# Designing a minibinder for an HTH merR-type domain-containing protein from Lactobacillaceae

Target sequence: MNIKTVADTLDLTIDTIRYYERIGVVPPVQRDKNGYRDYQVGDINRLFVAKVLRNAGLSIESLVEYAALEQVSDNPLAAQKELLQEQLDRLNLKLKEIERTRDLLQYKVDTFDERMDQRNRKDIEVEKLWETYHL

Starting binder: SRLRLEVRGARAATRFFRSGFGGRKEEYFDYFSSLSDEEIKDHIRDFLRNKAPDEYKVFLKPENADLFDGLLEAFKILLDYYKRVYENAQQ

Modelled complex:
């Protein structure tokens, strides 16, 4: 299968396919008698998995490590699972940070009218937002 | 436990390979292809000591010499594989 057909099939740009080849997502692609790349089913499957993992938020660095582990391990699944778990853990930490930011913004919205009404009153303690929201 | 050490070894080898893989790719492959196994092992020891001290403590134990040899073999597999990837991308 030529690169244009692979690009159309996977909904990837030719530049993206070439990039994934350069970083080792696919092994060296066979050439036809005219010197053009002839993508085999295994190559196309590796490109598809790369697309899926990138869409799931894996970094380029993680994608290269994922592919490299297949070359150096007889049982790569355990190492690949550990890699994916690390990426998931990073994403969950970022999600918690976003949730704290959302919670602070929600509090400011919910209390906006009350704070404007209380602005000139001396008996109201001012909150230390940095202690509550840990941002 | 043996499987866990093999997983750590595979990951350490890929991290070592990537630590030196940048800039001019031709120079990287030529340099490491010119080294003996013992010279490559010296580079791996330096990497582990400086960048992966927990792995250094484990893989440099005499009882784990076979696992350290595994790191060398994994690196050589990666070097050959990515050399072919680079050469294919140039065509």
């Amino acid at each position: 299968m030529n690169i244009k057909t692979v690009a159309d099939t996977l909904d990837l740009t030719i530049d993206t396919i070439r990039y994934y080849e350069r970083i080792g997502v696919v092994p060296p692609v066979q050439r036809d008698k005219n010197g053009y790349r002839d993508y085999q089913v295994g190559d196309i499957n590796r490109l598809f998995v790369a697309k899926v993992l990138r869409n799931a938020g894996l970094s380029i660095e993680s994608l290269v490590e994922y592919a490299a582990l297949e070359q150096v391990s007889d049982n790569p699944l355990a190492a690949q699972k550990e890699l994916l778990q690390e990426q998931l853990d990073r994403l969950n930490l970022k999600l918690k940070e976003i949730e704290r930011t959302r919670d602070l913004l929600q509090y400011k919205v919910d209390t906006f009218d009350e704070r404007m009404d209380q602005r000139n009153r001396k008996d109201i303690e001012v909150e230390k937002l940095w202690e509550t929201y840990h941002l | 436990s043996r499987l866990r050490l093999e997983v750590r070894g595979a990951r350490a080898a890929t991290r070592f390979f990537r630590s030196g893989f940048g800039g001019r790719k031709e120079e990287y492959f030529d340099y490491f292809s010119s080294l003996s196994d013992e010279e490559i092992k010296d580079h791996i020891r330096d990497f582990l000591r400086n960048k992966a001290p927990d792995e250094y403590k484990v893989f440099l134990k005499p009882e784990n010499a076979d696992l350290f040899d595994g790191l060398l073999e994994a690196f050589k597999i990666l070097l050959d594989y990515y050399k072919r990837v680079y050469e294919n991308a140039q065509q």

The structures and binding effects described here, however plausible, are computed predictions and have not been measured.

## Trial 1: K25M/Y81R

Problem: Is K25M/Y81R predicted to weaken or strengthen binding relative to the starting binder, our first incumbent?

Solution: Weaken, so the incumbent stays. Binder K25, in helix 2, has no stable target contact. Y81, in helix 5, hydrogen-bonds to the backbone of target G24 and rests against P27 and Q71. The mutant cannot be placed on the target with confidence. Losing the aromatic ring is a plausible cause, but the mutations are not separated.

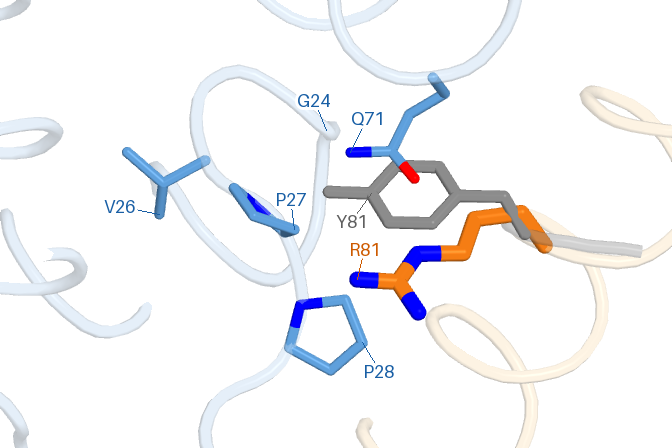
Y81R near target G24, P27 and Q71, with the old side chain gray, the new one orange and target residues blue. Here and below, any dashes link polar atoms that lie close in one sampled model; a bond that most other predictions lack is treated as absent in the text.

## Trial 2: E73K/Y82F

Problem: True or false: E73K/Y82F makes the design a weaker binder in the predictions.

Solution: False, predicted binding is stronger, and this becomes the incumbent. In helix 5, Y82 lies against target G24 and A68, whereas F82 lies against V64 and A68. Dropping the hydroxyl may suit this nonpolar patch. Binder L3 also gains contact with target N75, and binder R11 with L69. Position 73 has no lasting contact either way, but its charge reversal could contribute.

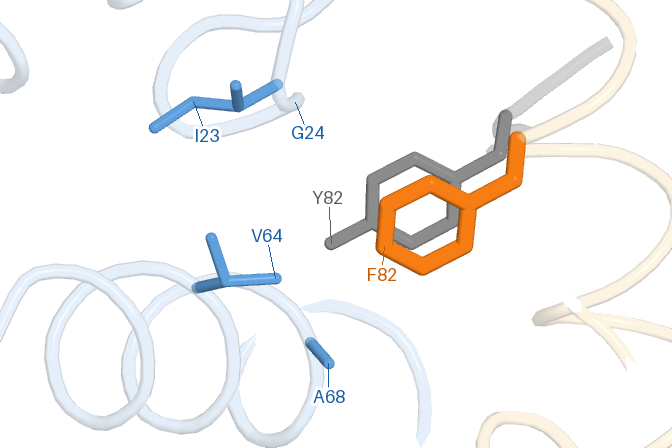
Y82F with target I23, G24, V64 and A68.

## Trial 3: R18L

Problem: Would R18L be expected to help or hurt the interaction?

Solution: Help, and it joins the incumbent. Binder R18, in helix 1, only grazes target E61 and E65, while L18 packs against V64 and E65. A snug hydrophobic contact seems worth more here than a charge hovering near acidic residues.

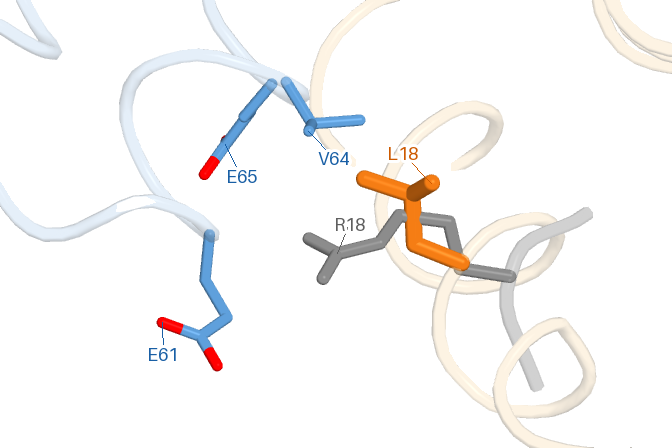
R18L with target E61, V64 and E65.

## Trial 4: R84F/Q91E

Problem: Can R84F/Q91E be regarded as beneficial for predicted engagement of the target?

Solution: No, it is predicted to be detrimental and is dropped. In helix 5, F84 packs against target P28, which R84 only brushes. The binder's last residue trades faint contact with target R18 and R37 for faint contact with R31. Meanwhile, binder Y81 loses its hydrogen bond and packing with target G24, and V85 leaves target R22. These losses may outweigh the new contact.

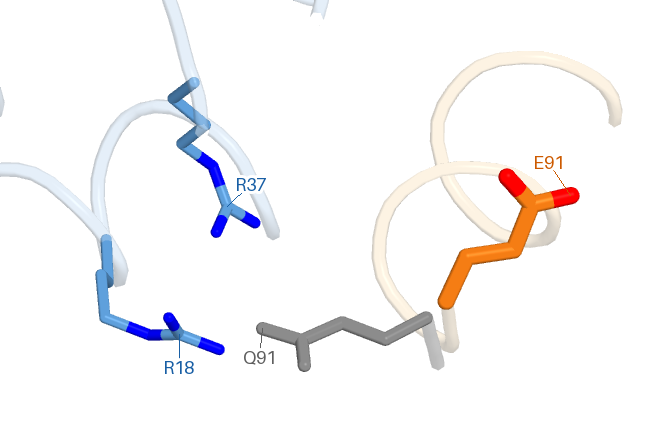
Q91E with target R18 and R37.

## Trial 5: F82A/V85I

Problem: Judge the F82A/V85I variant: does predicted binding drop?

Solution: Yes, it drops, and the incumbent stands. A82 lacks the ring's contacts with target V64 and A68. Further along helix 5, I85 keeps valine's contacts with target R22 and P28 but not G24. Binder Y81 also loses G24, and I77 loses target Q71. Removing the ring probably loosens the helix, though this pair cannot assign the blame.

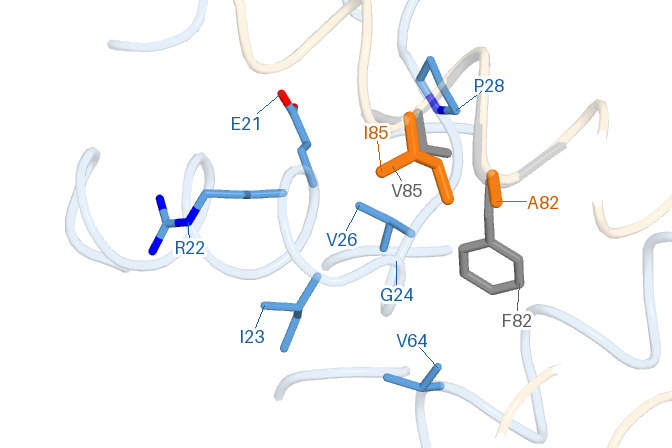
F82A/V85I with target R22, G24, P28 and V64.

## Trial 6: R11N

Problem: State whether R11N is favourable or unfavourable for modelled binding.

Solution: Unfavourable, so it is discarded. From helix 1, binder R11 forms salt bridges with target E65, E82 and E86 and packs against L69, A79 and L83. N11 only skims this area. Asparagine is short and neutral, so in this pose it probably supplies neither the reach nor the charge that the acidic cluster rewards.

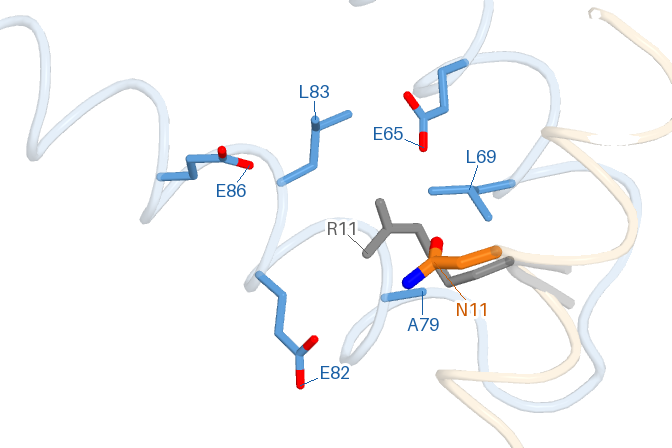
R11N with target E65, L69, A79, E82, L83 and E86.

## Trial 7: K25L

Problem: Does K25L weaken or strengthen computed binding?

Solution: It weakens it and is not kept. Unlike the lysine, binder L25 reaches target R22 and I23, but only just. Binder F21 gains packing on target V64, and N88 and A89 gain backbone hydrogen bonds to R31 and R37, respectively. However, Y81 loses its hold on target G24, and R11 leaves L83. The harm may be indirect, and it suggests that K25M need not have been harmless in trial 1.

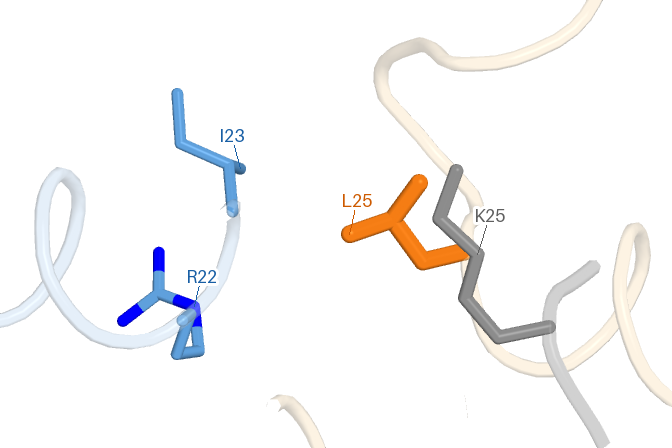
K25L with target R22 and I23.

## Trial 8: Y81D/V85I

Problem: True or false: Y81D/V85I is predicted to make the design a weaker binder.

Solution: True, predicted binding is far weaker, and the incumbent remains. D81 gives up tyrosine's hydrogen bond and packing, retaining only a faint touch on target Q71. I85 merely brushes target E21, R22 and G24. Binder I77 and N88 also lose packing, despite new contacts from F21 and F82 to target I23. A small, charged side chain probably cannot replace the ring, although V85I may share responsibility.

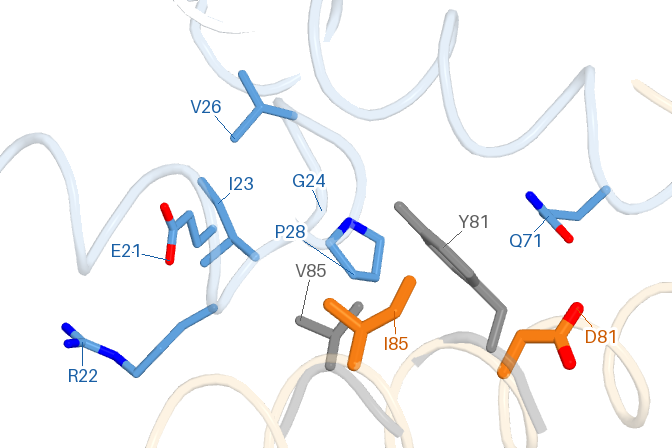
Y81D/V85I with target R22, G24, P28 and Q71.

## Trial 9: T14S/Y56F

Problem: In the predictions, would T14S/Y56F help or hurt the interaction?

Solution: Help, giving a new incumbent. Binder T14, in helix 1, packs against target E65 and L69, but S14 has no steady contact. Neither residue at position 56, in helix 4, has one. The mutated residues' contacts therefore do not explain the gain.

The pose shifts, however. Binder S1 now hydrogen-bonds to target E82, and L3 packs against L69 and S73, while V7 leaves A79. Binder R11 gives up target E65 and L69 and sits against V64, and R4 holds the salt bridges to E65, E82 and E86. The new arrangement may account for the improvement, but neither mutation can be credited alone.

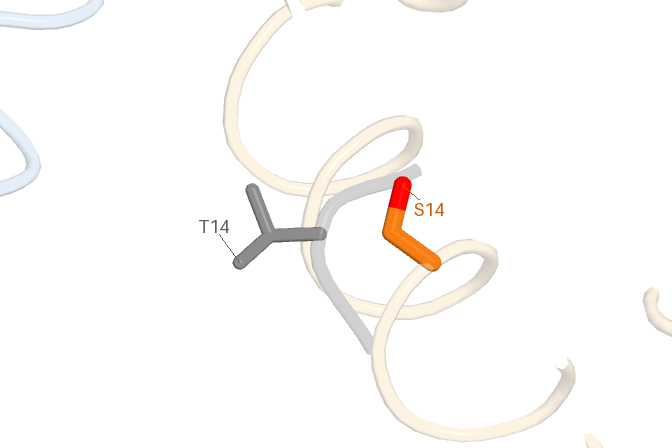
T14S with the old binder laid onto the new pose, where no target residue is close enough to draw.

## Trial 10: R11L

Problem: Can R11L be regarded as beneficial for modelled engagement of the target?

Solution: No, it is predicted to be inconsequential, and the incumbent keeps R11. Leucine retains the contact with target V64 and adds E65 and A68. Binder V7 also gains A68, while R15 loses its salt bridge to target E61. Unlike in trial 6, R4 now serves the acidic cluster, which probably makes the charge at position 11 dispensable.

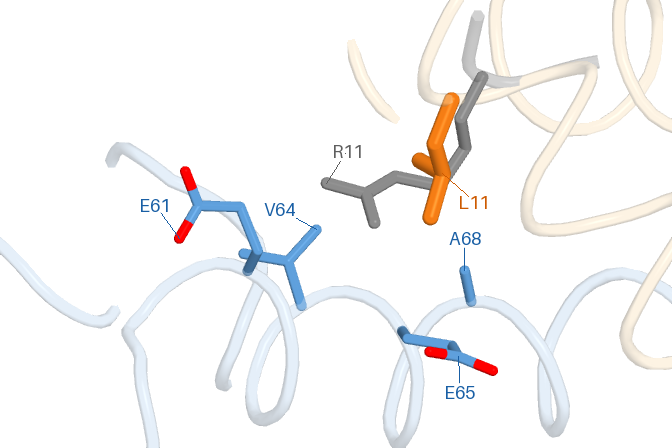
R11L with target E61, V64, E65 and A68.

## Trial 11: F82A

Problem: Judge the F82A variant: does computed binding drop?

Solution: Yes, it drops, and F82 stays. Alanine loses the packing against target V64, and a new hydrogen bond from binder R84 to target Q71 does not make up for it. This time the mutation is isolated, supporting the inference that position 82 needs hydrophobic bulk.

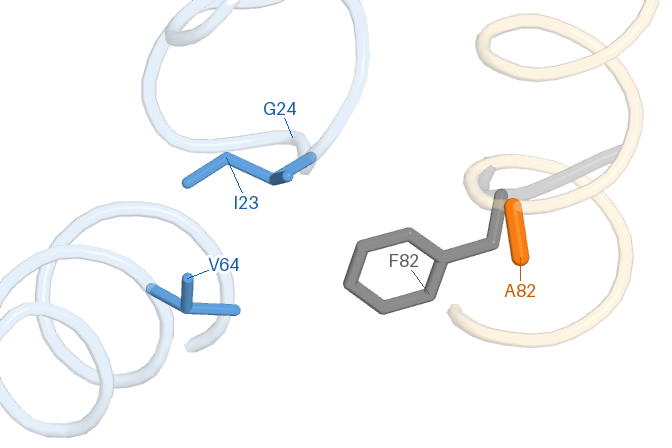
F82A with target I23, G24 and V64.

## Trial 12: R4H/F82Y

Problem: State whether R4H/F82Y is predicted to be favourable or unfavourable for binding.

Solution: Strongly unfavourable, so the incumbent holds. In helix 1, binder R4 bridges target E65, E82 and E86 and lies against L69, A79 and L83, whereas H4 only grazes E82. Y82 keeps target V64 and adds G24 and A68. The pose shifts: binder S1 and L3 lose contacts, while V7 reaches target A78 and A79 and R8 pairs with E82. Histidine, shorter and mostly neutral, is the likelier culprit, though the restored hydroxyl may also cost something.

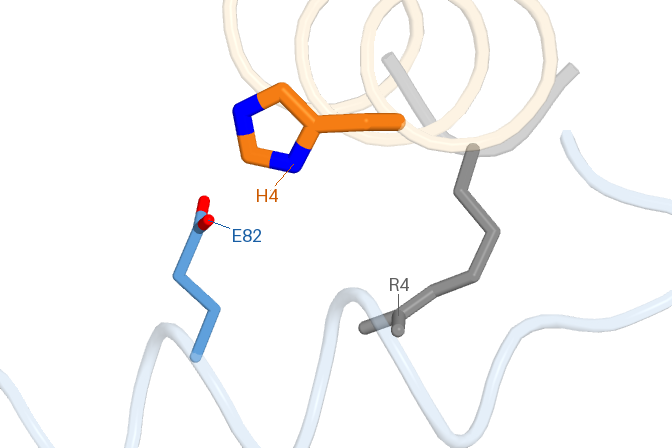
R4H near target E82, with the old binder laid onto the new pose.

## Trial 13: S1D/L78V

Problem: Is S1D/L78V expected to weaken or strengthen binding?

Solution: Weaken, by a wide margin, and it is set aside. Binder S1 hydrogen-bonds to target E82 through both backbone and side chain, while D1 has no stable contact. In helix 5, V78 still meets target A68 and V72, as leucine does. The pose shifts, with binder L3 losing its packing and R11 returning to target E65 and L69. Repulsion between D1 and target E82 is plausible, but the shorter valine could contribute too.

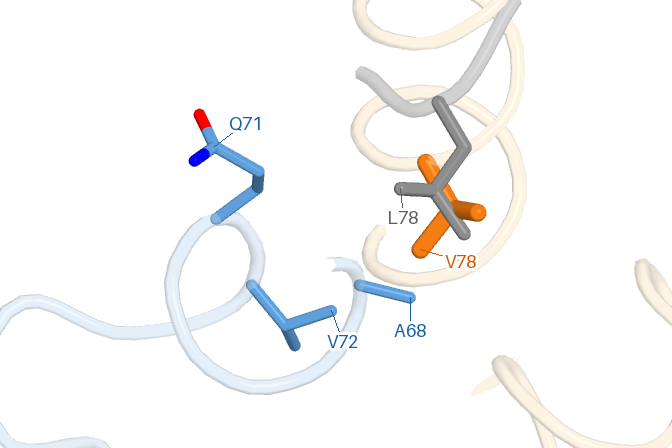
L78V with target A68, Q71 and V72.

## Trial 14: R15N/R84L

Problem: True or false: R15N/R84L weakens predicted binding.

Solution: False, predicted binding barely shifts, and the incumbent is retained. In helix 1, N15 loses arginine's salt bridge to target E61. L84 packs against target P28, which R84 only brushes, and binder N88 loses its backbone hydrogen bond to target R31. The changes may cancel, or each may matter little. As in trial 4, extra packing on P28 comes with no net gain.

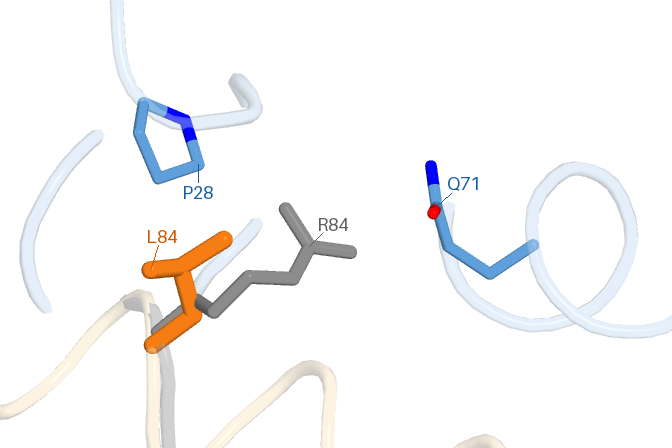
R84L with target P28 and Q71.

## Trial 15: R4E/A89Q

Problem: Would R4E/A89Q help or hurt the modelled interaction?

Solution: Hurt, so neither mutation is kept. E4 loses all of arginine's salt bridges and packing. In helix 5, Q89 packs against target R22, which alanine hardly reaches. The pose shifts again, with binder S1 and L3 losing contacts and R11 pairing with target E65. A glutamate is probably repelled by the acidic cluster, although A89Q is not tested separately.

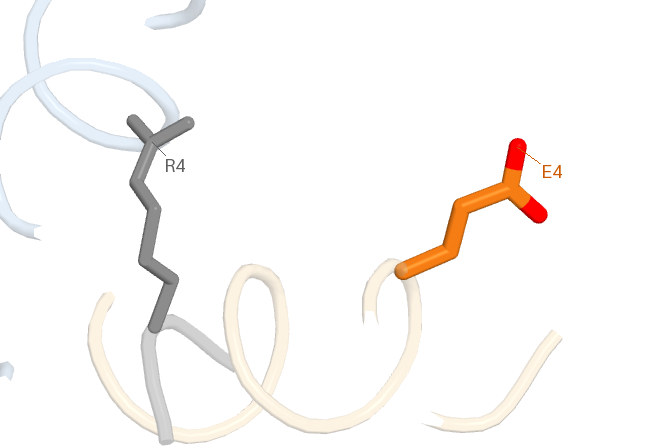
R4E with the old binder laid onto the new pose and no target residue near enough to draw.

## Trial 16: R11L/V85I

Problem: Can R11L/V85I be regarded as beneficial for predicted binding?

Solution: No, it makes little predicted difference, and the incumbent stays. L11 again covers target V64, E65 and A68, and I85 matches valine's contacts with R22, G24 and P28. Binder V7 gains target A68 and N88 hydrogen-bonds to the backbone of V29, while F82 loses V64. Since R11L alone is neutral, V85I appears tolerated here, pointing toward F82A and Y81D as the causes in trials 5 and 8.

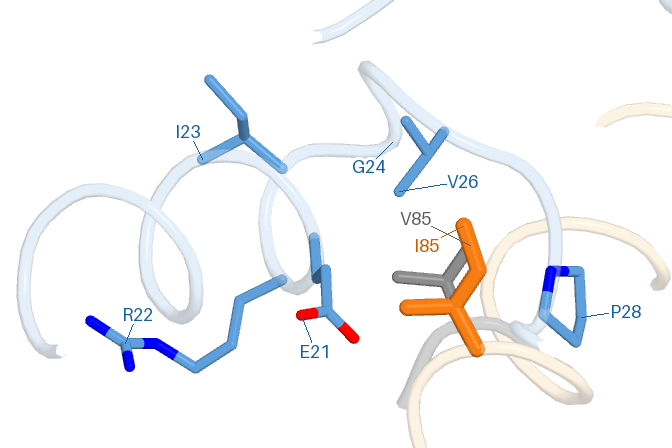
V85I with target R22, G24 and P28.

## The final design

The best design overall comes from trial 9 and carries T14S/R18L/Y56F/E73K/Y82F. Its modelled interface is confident, and it is predicted to bind far better than the starting binder.

Final binder: SRLRLEVRGARAASRFFLSGFGGRKEEYFDYFSSLSDEEIKDHIRDFLRNKAPDEFKVFLKPENADLFDGLLKAFKILLDYFKRVYENAQQ

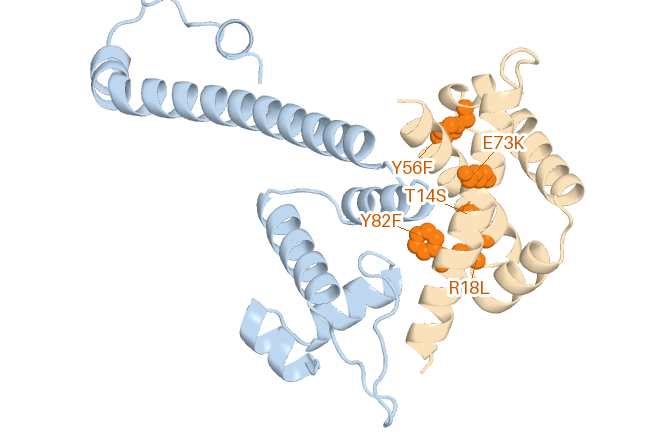
The final complex, with the target pale blue, the binder pale orange and side chains that differ from the start as orange spheres.

## What this target wants from a binder

The predictions favour an arginine reaching from helix 1 into target E65, E82 and E86. R11 fills that role at first and R4 in the final pose, where position 11 also accepts leucine. Nearby, binder S1 hydrogen-bonds to target E82, and hydrophobic L3 and V7 cover L69. Leucine is preferred to arginine at position 18, although it has no steady contact in the final pose.

On helix 5, the favoured design has nonpolar A74, I77 and L78 around target V72, Y81 bonded to the G24 backbone, and F82 against V64. Position 85 takes valine or isoleucine beside target P28, and N88 hydrogen-bonds to R31 and R37.

The predictions argue against shortening the arginine that serves the acidic cluster, shrinking F82 to alanine, or placing leucine at position 25. On the evidence of paired mutations only, they also discourage acidic residues at binder positions 1 and 4 and charged replacements for Y81.